Interviewer: The target is profilin from Cloeon dipterum: MTWLVSADESDVTMVQCQWLRFSSRRVVPISEFDPSKFVNVQEAVLARTWHEGNLLPGYALLGQNAGYFVDDNCMVRKTELTDLHIISGNANMWKLHQEGQELPGTAIQIGKTDKNEPLYVGCVSWDGVVLYGKVRAGGSCFVATKDAVLEAKTYFILVEAPRGLLKK

The starting minibinder is: SLRLQQRTMNFILTYINKFAPNPSKKENDAVTDAYPALVAEFEREMREAGTTDPFYHSDEEIRRRVEAALRIIFSQ

Modelled complex:
């Protein structure tokens, strides 16, 4: 199911257009997300939240009614599920990436800073599970946990499906 | 499934953090290709077994097959 974020979020409109051309990603309110598609709702799902003019990528833990995001001061931002959007779609478009490397041209912008700088998504392994975090071009992946921000210099970055194949 | 994808990613990242913390560009590209291939193979095996159980493959089996693929990539 595909769902577009409402037009009253102007910066999301720009992300939507780019998103629709290169991905089947879907942004939904939590009220429209069907958690029965996950065997264990304790696992992280990709999410984003608005915070002080930033649109921050991170993750939700549906079984804990919690979202975890890294703010512009590199601090943990915790939310309830009503204060975030779940991002769903074909997640098998991940590329191994490292801090300092040139951003892939197919990297998907999921968020932005309050200065309108793009934010991307990375995933890392922590304590035997996968978590999602925010990435700036050329940077590390920063991932929130309950009490700390993790920095990973090698991570999977979220990219579009092979762009040549999708433009036929 | 998302669960199988996340477990596969977890074992890939765990291996890299432990044994290959600074992959070359060629190694990055090879890992990028191996990830969806491994997931597709696990999903095919589940379909052939007639199951949707995301734990059809044990953690040890996924780890072993991930590690086998990554040893080839990182040994040249």
């Amino acid at each position: 199911m595909t769902w577009l974020v409402s037009a009253d979020e102007s910066d999301v409109t720009m992300v939507q257009c780019q998103w629709l051309r290169f991905s089947s990603r879907r942004v939904v309110p939590i009220s429209e997300f069907d958690p029965s598609k996950f065997v264990n709702v304790q696992e992280a799902v990709l999410a984003r939240t608005w915070h002080e003019g930033n649109l921050l990528p991170g993750y939700a833990l549906l079984g804990q009614n919690a979202g975890y995001f890294v703010d512009d001061n590199c601090m943990v931002r915790k939310t309830e599920l009503t204060d975030l959007h779940i991002i769903s779609g074909n997640a098998n478009m991940w590329k191994l990436h490292q801090e300092g490397q040139e951003l892939p041209g197919t990297a998907i912008q999921i968020g932005k800073t309050d200065k309108n700088e793009p934010l991307y998504v990375g995933c890392v392994s922590w304590d035997g599970v996968v978590l999602y975090g925010k990435v700036r071009a050329g940077g590390s992946c920063f991932v929130a946990t309950k009490d700390a921000v993790l920095e990973a210099k090698t991570y999977f970055i979220l990219v579009e499906a092979p762009r040549g194949l999708l433009k036929k | 499934s998302l669960r199988l994808q996340q477990r596969t990613m977890n074992f890939i990242l765990t291996y890299i953090n432990k044994f290959a913390p600074n992959p070359s560009k060629k190694e990055n590209d090879a890992v990028t290709d191996a990830y969806p291939a491994l997931v597709a193979e696990f999903e095919r095996e589940m379909r052939e077994a007639g199951t949707t159980d995301p734990f059809y493959h044990s953690d040890e089996e996924i780890r072993r097959r991930v590690e086998a693929a990554l040893r080839i990539i990182f040994s040249q």

Designer: All structures and binding effects here are computed predictions rather than laboratory measurements.

Interviewer: Binder N28, in helix 2, rests against target L96 and hydrogen-bonds to Q98. Does N28P enhance binding?

Designer: No, predicted binding is greatly diminished. Proline still touches L96, but the Q98 bond disappears and the binder shifts. Proline cannot donate a hydrogen bond and probably distorts the helix too.

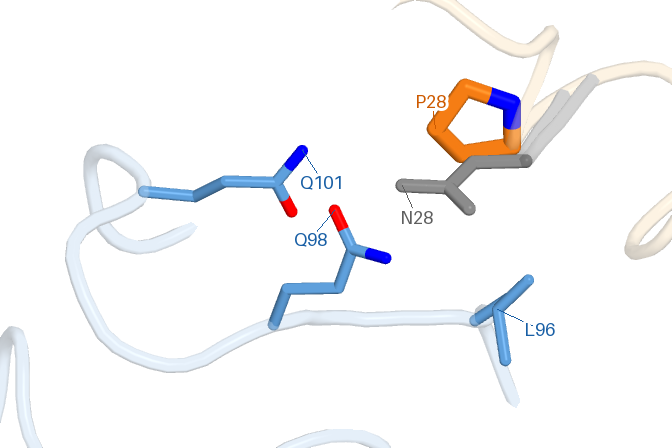
N28P with target L96, Q98 and Q101, showing the old side chain in gray, the new in orange and target residues in blue. In every panel, a dashed line is a polar contact in that particular model; a bond that most other predictions lack is treated as absent in the text.

Interviewer: Binder M9, in helix 1, touches target W94, C123 and F156. Suppose we introduce M9L?

Designer: Binding would likely improve. Leucine keeps W94 and F156, though not C123. It may suit this hydrophobic patch because it has less flexibility to lose on binding. This design becomes the parent, the basis for further changes.

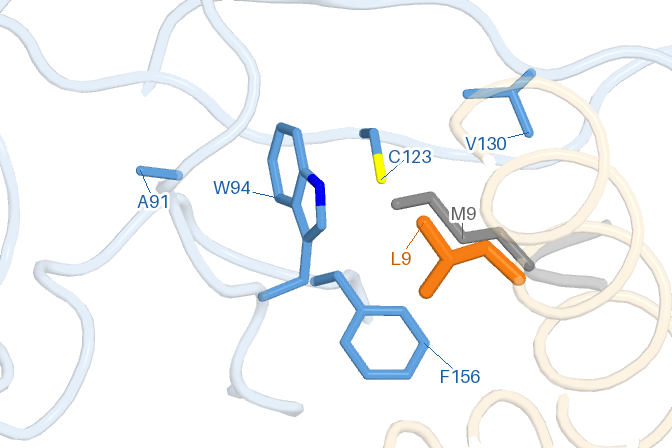
M9L with target W94, C123, V130 and F156.

Interviewer: Binder N10, in helix 1, hydrogen-bonds to target S125 and the G128 backbone. What does N10T do to the complex?

Designer: It is predicted to weaken it severely. Threonine touches G128 but makes neither bond, probably because its hydroxyl lacks the reach of asparagine's amide.

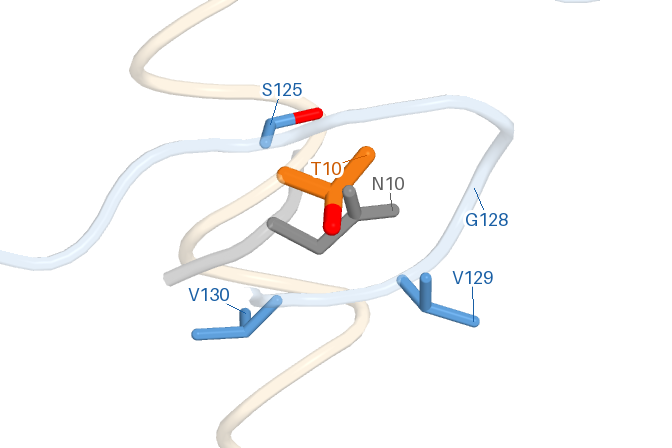
N10T with target S125, G128, V129 and V130.

Interviewer: Binder L9 sits against target W94 and F156. I only have budget for improvements. Does L9W qualify?

Designer: It doesn't; computed binding drops sharply. No reliable bound arrangement emerges, so the new contacts are unknown. Tryptophan is probably too bulky for a space that accepts leucine or methionine.

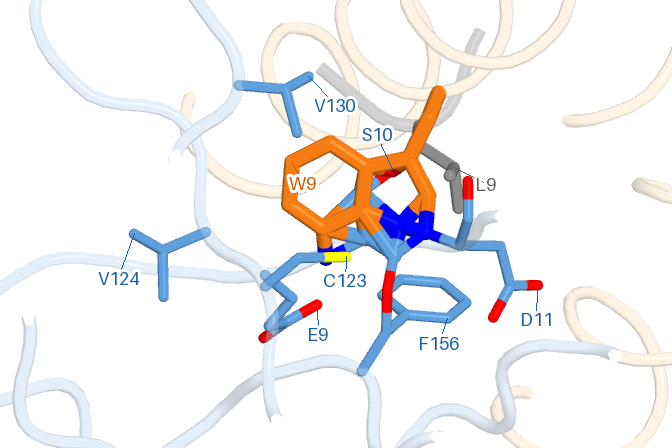
L9W with target C123, V124, V130 and F156.

Interviewer: Binder R44, in helix 2, has no lasting contact with the target. What consequence does R44E have?

Designer: Essentially none for predicted binding. Glutamate doesn't engage the target either, which likely explains why reversing the charge matters so little. The parent keeps R44.

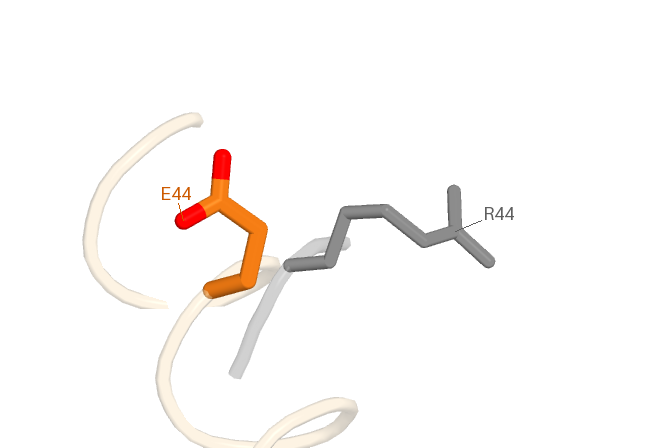
R44E, with no target residue near enough to draw.

Interviewer: Binder L13, in helix 1, lies against target C123, V124, S125 and F156. Does L13A make the association less stable?

Designer: Yes, far less stable in the prediction, which cannot place the binder with confidence. Alanine's methyl group is presumably too small to cover that stretch of the target's strands.

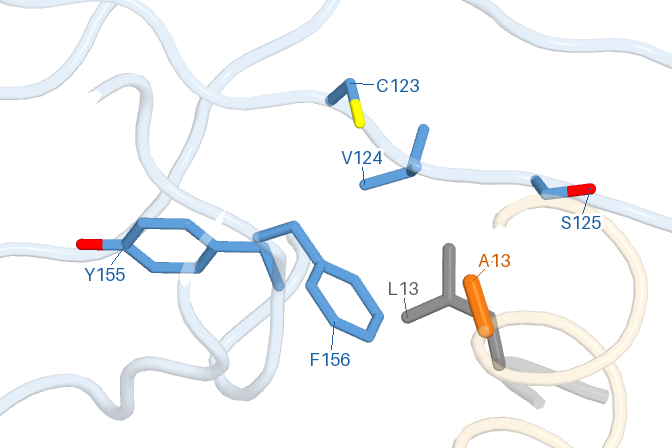
L13A with target C123, V124, S125 and F156.

Interviewer: Binder T32, in helix 2, touches target K95 and hydrogen-bonds to the L96 backbone. Is binding enhanced by T32I?

Designer: No, it is expected to be much diminished, and the binder's position becomes uncertain. Isoleucine branches like threonine but has no hydroxyl, so the target backbone probably loses its partner.

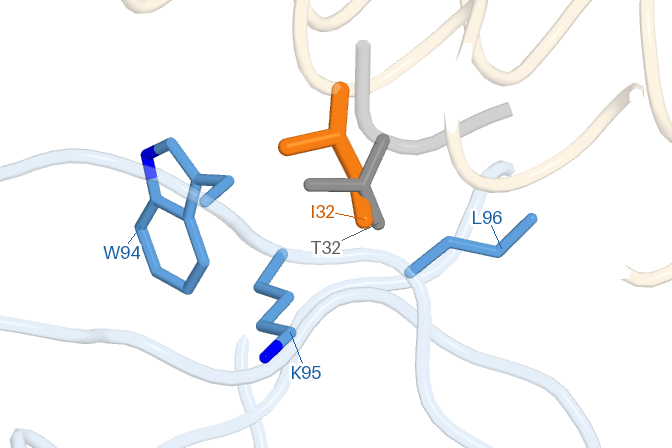
T32I with target W94, K95 and L96.

Interviewer: Next door, binder V31 contacts target L96. What would happen with V31W?

Designer: Binding would probably weaken greatly. The modelled complex is too uncertain to give contacts, but a large indole ring may fit poorly where a compact valine sits.

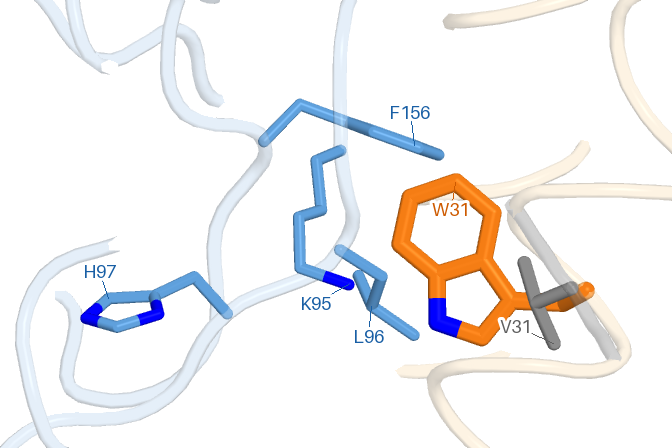
V31W overlaid on the parent's pose, with target K95, L96, H97 and F156.

Interviewer: Back at binder T32, with its target K95 contact and L96 backbone bond, what does T32W do to the strength of the complex?

Designer: It weakens the predicted complex drastically, leaving no dependable placement. Tryptophan, like isoleucine, removes the hydroxyl and adds bulk, and either could be responsible.

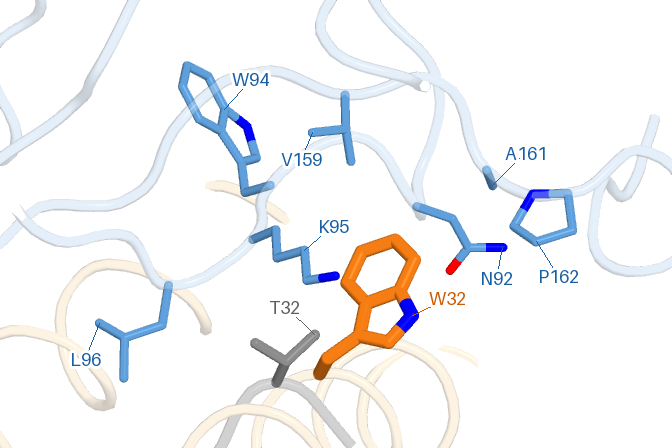
T32W with target N92, W94, K95 and L96.

Interviewer: Binder N17, in helix 1, only grazes target S125. Does N17Q earn a place in my budget?

Designer: It does; predicted binding goes up. Glutamine hydrogen-bonds to the S125 backbone, and binder L9 picks up target C123. The extra methylene probably brings the amide within reach. The parent is now M9L/N17Q.

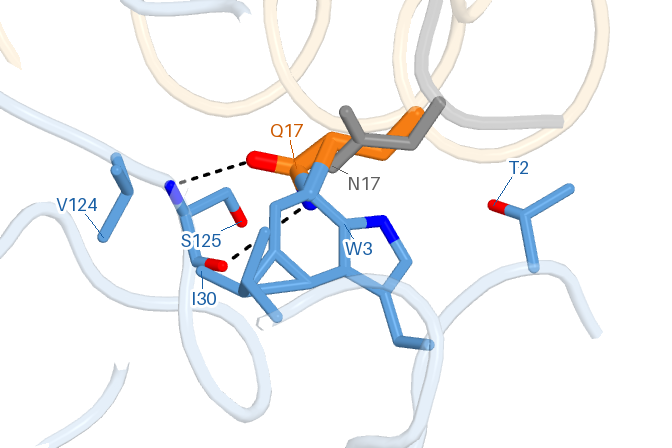
N17Q with target T2, W3, V124 and S125.

Interviewer: Given that bond from binder Q17 to the target S125 backbone, what follows from Q17R?

Designer: Modelled binding becomes weaker, although arginine keeps the bond. Binder L13 gains target Y155, while binder L9 and P23 lose target C123 and Q98, respectively. The long, charged side chain may disturb how the binder sits.

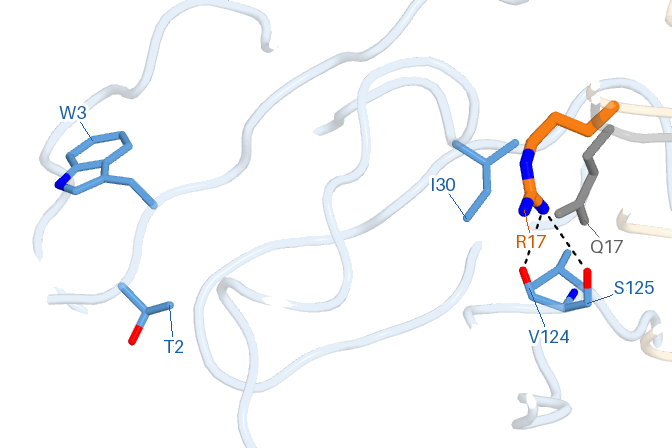
Q17R with target T2, W3, V124 and S125.

Interviewer: Binder I16, in helix 1, lightly brushes target L96 and T154. Does I16L destabilize the association?

Designer: Yes, it is predicted to be less stable. Leucine rests on L96, binder R3 gains target E43, and binder N28 bonds to the L96 backbone, while binder L9 loses target C123. These mixed shifts don't explain the decline.

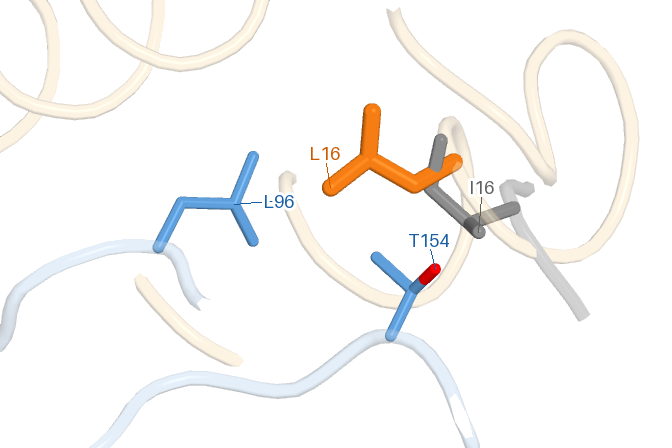
I16L with target L96 and T154.

Interviewer: Binder N28 still touches target L96 and hydrogen-bonds to Q98. Is binding enhanced by N28Q?

Designer: Yes, computed binding is enhanced. Glutamine lies against L96 and Q98 and hydrogen-bonds to both Q98 and target loop residue Q101. Binder N10 also gains target V129. The longer amide side chain seems to reach a new partner while keeping the old. The parent becomes M9L/N17Q/N28Q.

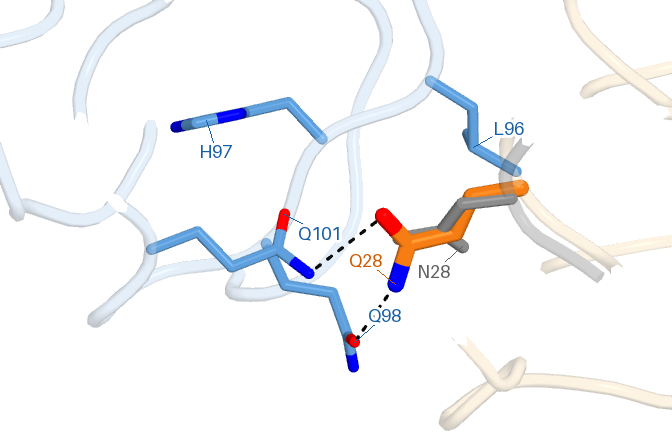
N28Q with target L96, H97, Q98 and Q101.

Interviewer: Binder L13 covers target C123, V124, S125 and F156. Suppose L13M were introduced?

Designer: Binding would probably weaken. Methionine keeps S125 and F156 and adds target Y155, but loses C123 and V124, while binder V31 gains F156. Together with alanine's result, this suggests that both the size and the branched shape of leucine matter.

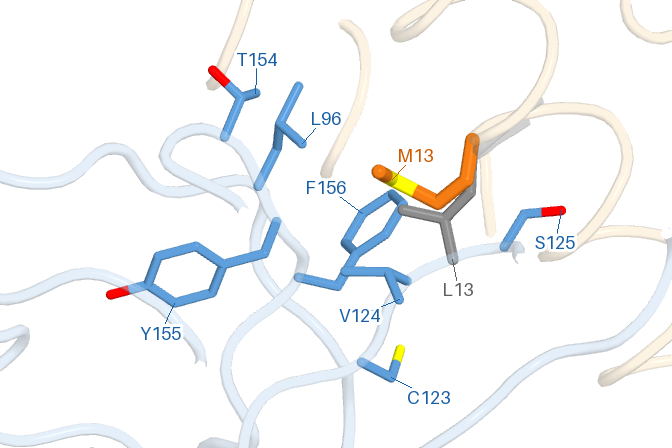
L13M with target C123, V124, S125, Y155 and F156.

Interviewer: In this parent, binder V31 still leans on target L96. What does V31W do to the complex here?

Designer: Again, it greatly weakens predicted binding. This time tryptophan is placed against L96, and binder L9 loses target V130. Crowding is plausible, but the contacts alone don't account for so large a loss.

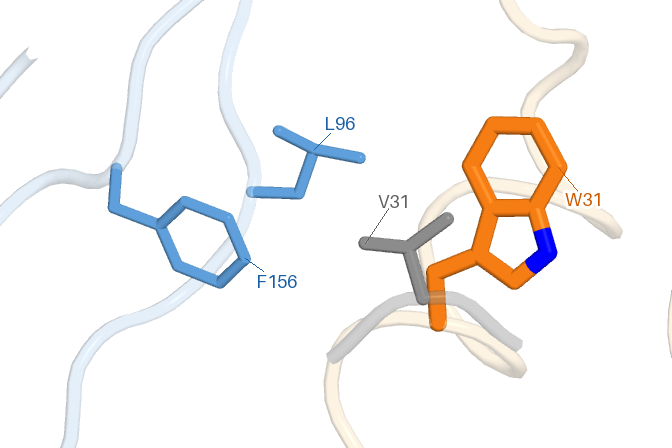
V31W with target L96 and F156.

Interviewer: Binder Q17 touches target S125 and bonds to its backbone. Does Q17Y qualify as an improvement?

Designer: It doesn't; predicted binding is about flat. Tyrosine still touches S125 but bonds to the target T154 backbone instead, and binder L9 loses target C123 and V130. One backbone bond may compensate for the other. The parent keeps Q17.

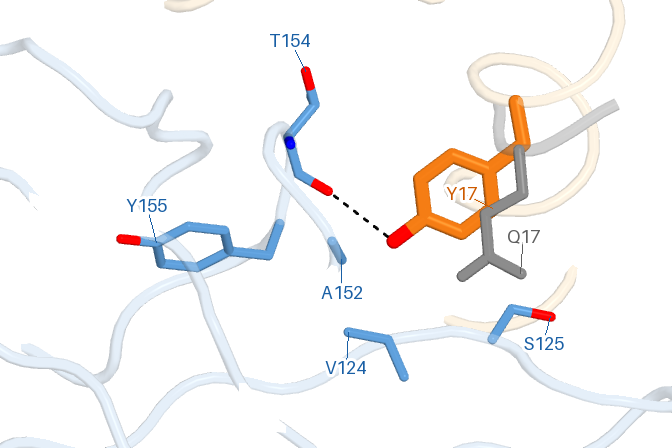
Q17Y with target V124, S125, T154 and Y155.

Interviewer: Binder F55, in a loop, makes no consistent target contact. What consequence does F55D have?

Designer: Computed binding is essentially unchanged. Aspartate finds no regular partner either, so the position probably contributes little to the interface. The change isn't kept.

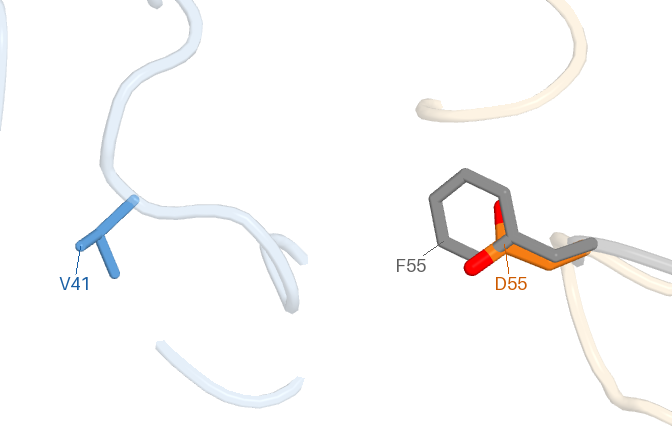
F55D with target V41.

Interviewer: Which design comes out best overall?

Designer: M9L/N17Q/N28Q, which is predicted to bind far better than the start: SLRLQQRTLNFILTYIQKFAPNPSKKEQDAVTDAYPALVAEFEREMREAGTTDPFYHSDEEIRRRVEAALRIIFSQ

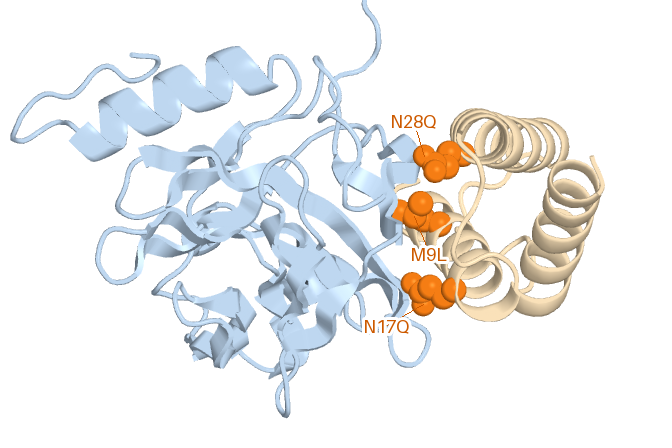
The whole final complex, with the target pale blue, the binder pale orange and the M9L/N17Q/N28Q side chains as orange spheres.

Interviewer: What does this target want from a binder?

Designer: The predictions favor closely fitted aliphatic side chains against the target's strands. On binder helix 1, that means leucines at 9 and 13 over the patch formed by target W94, C123, V124, V130 and F156, and isoleucine at 16 beside target L96. On helix 2, it means a compact valine at 31, also against L96.

Around that core, they favor polar side chains of suitable reach: asparagine at binder 10 for target S125 and G128, glutamine at 28 for target Q98 and Q101, and threonine at 32 for the L96 backbone. At binder 17, glutamine and tyrosine bond to the target backbone and fare about equally. Binder Q6 also bonds to target A44 and Y132, and binder D29 forms a salt bridge with target K95, though no change tests their importance.

The predictions disfavor tryptophan at binder 9, 31 or 32, proline at 28, alanine at 13, arginine at 17, and giving up the hydrogen bonds at 10 or 32. Even the conservative L13M and I16L cost modelled binding, while the changes outside the interface, at 44 and 55, offer no clear gain.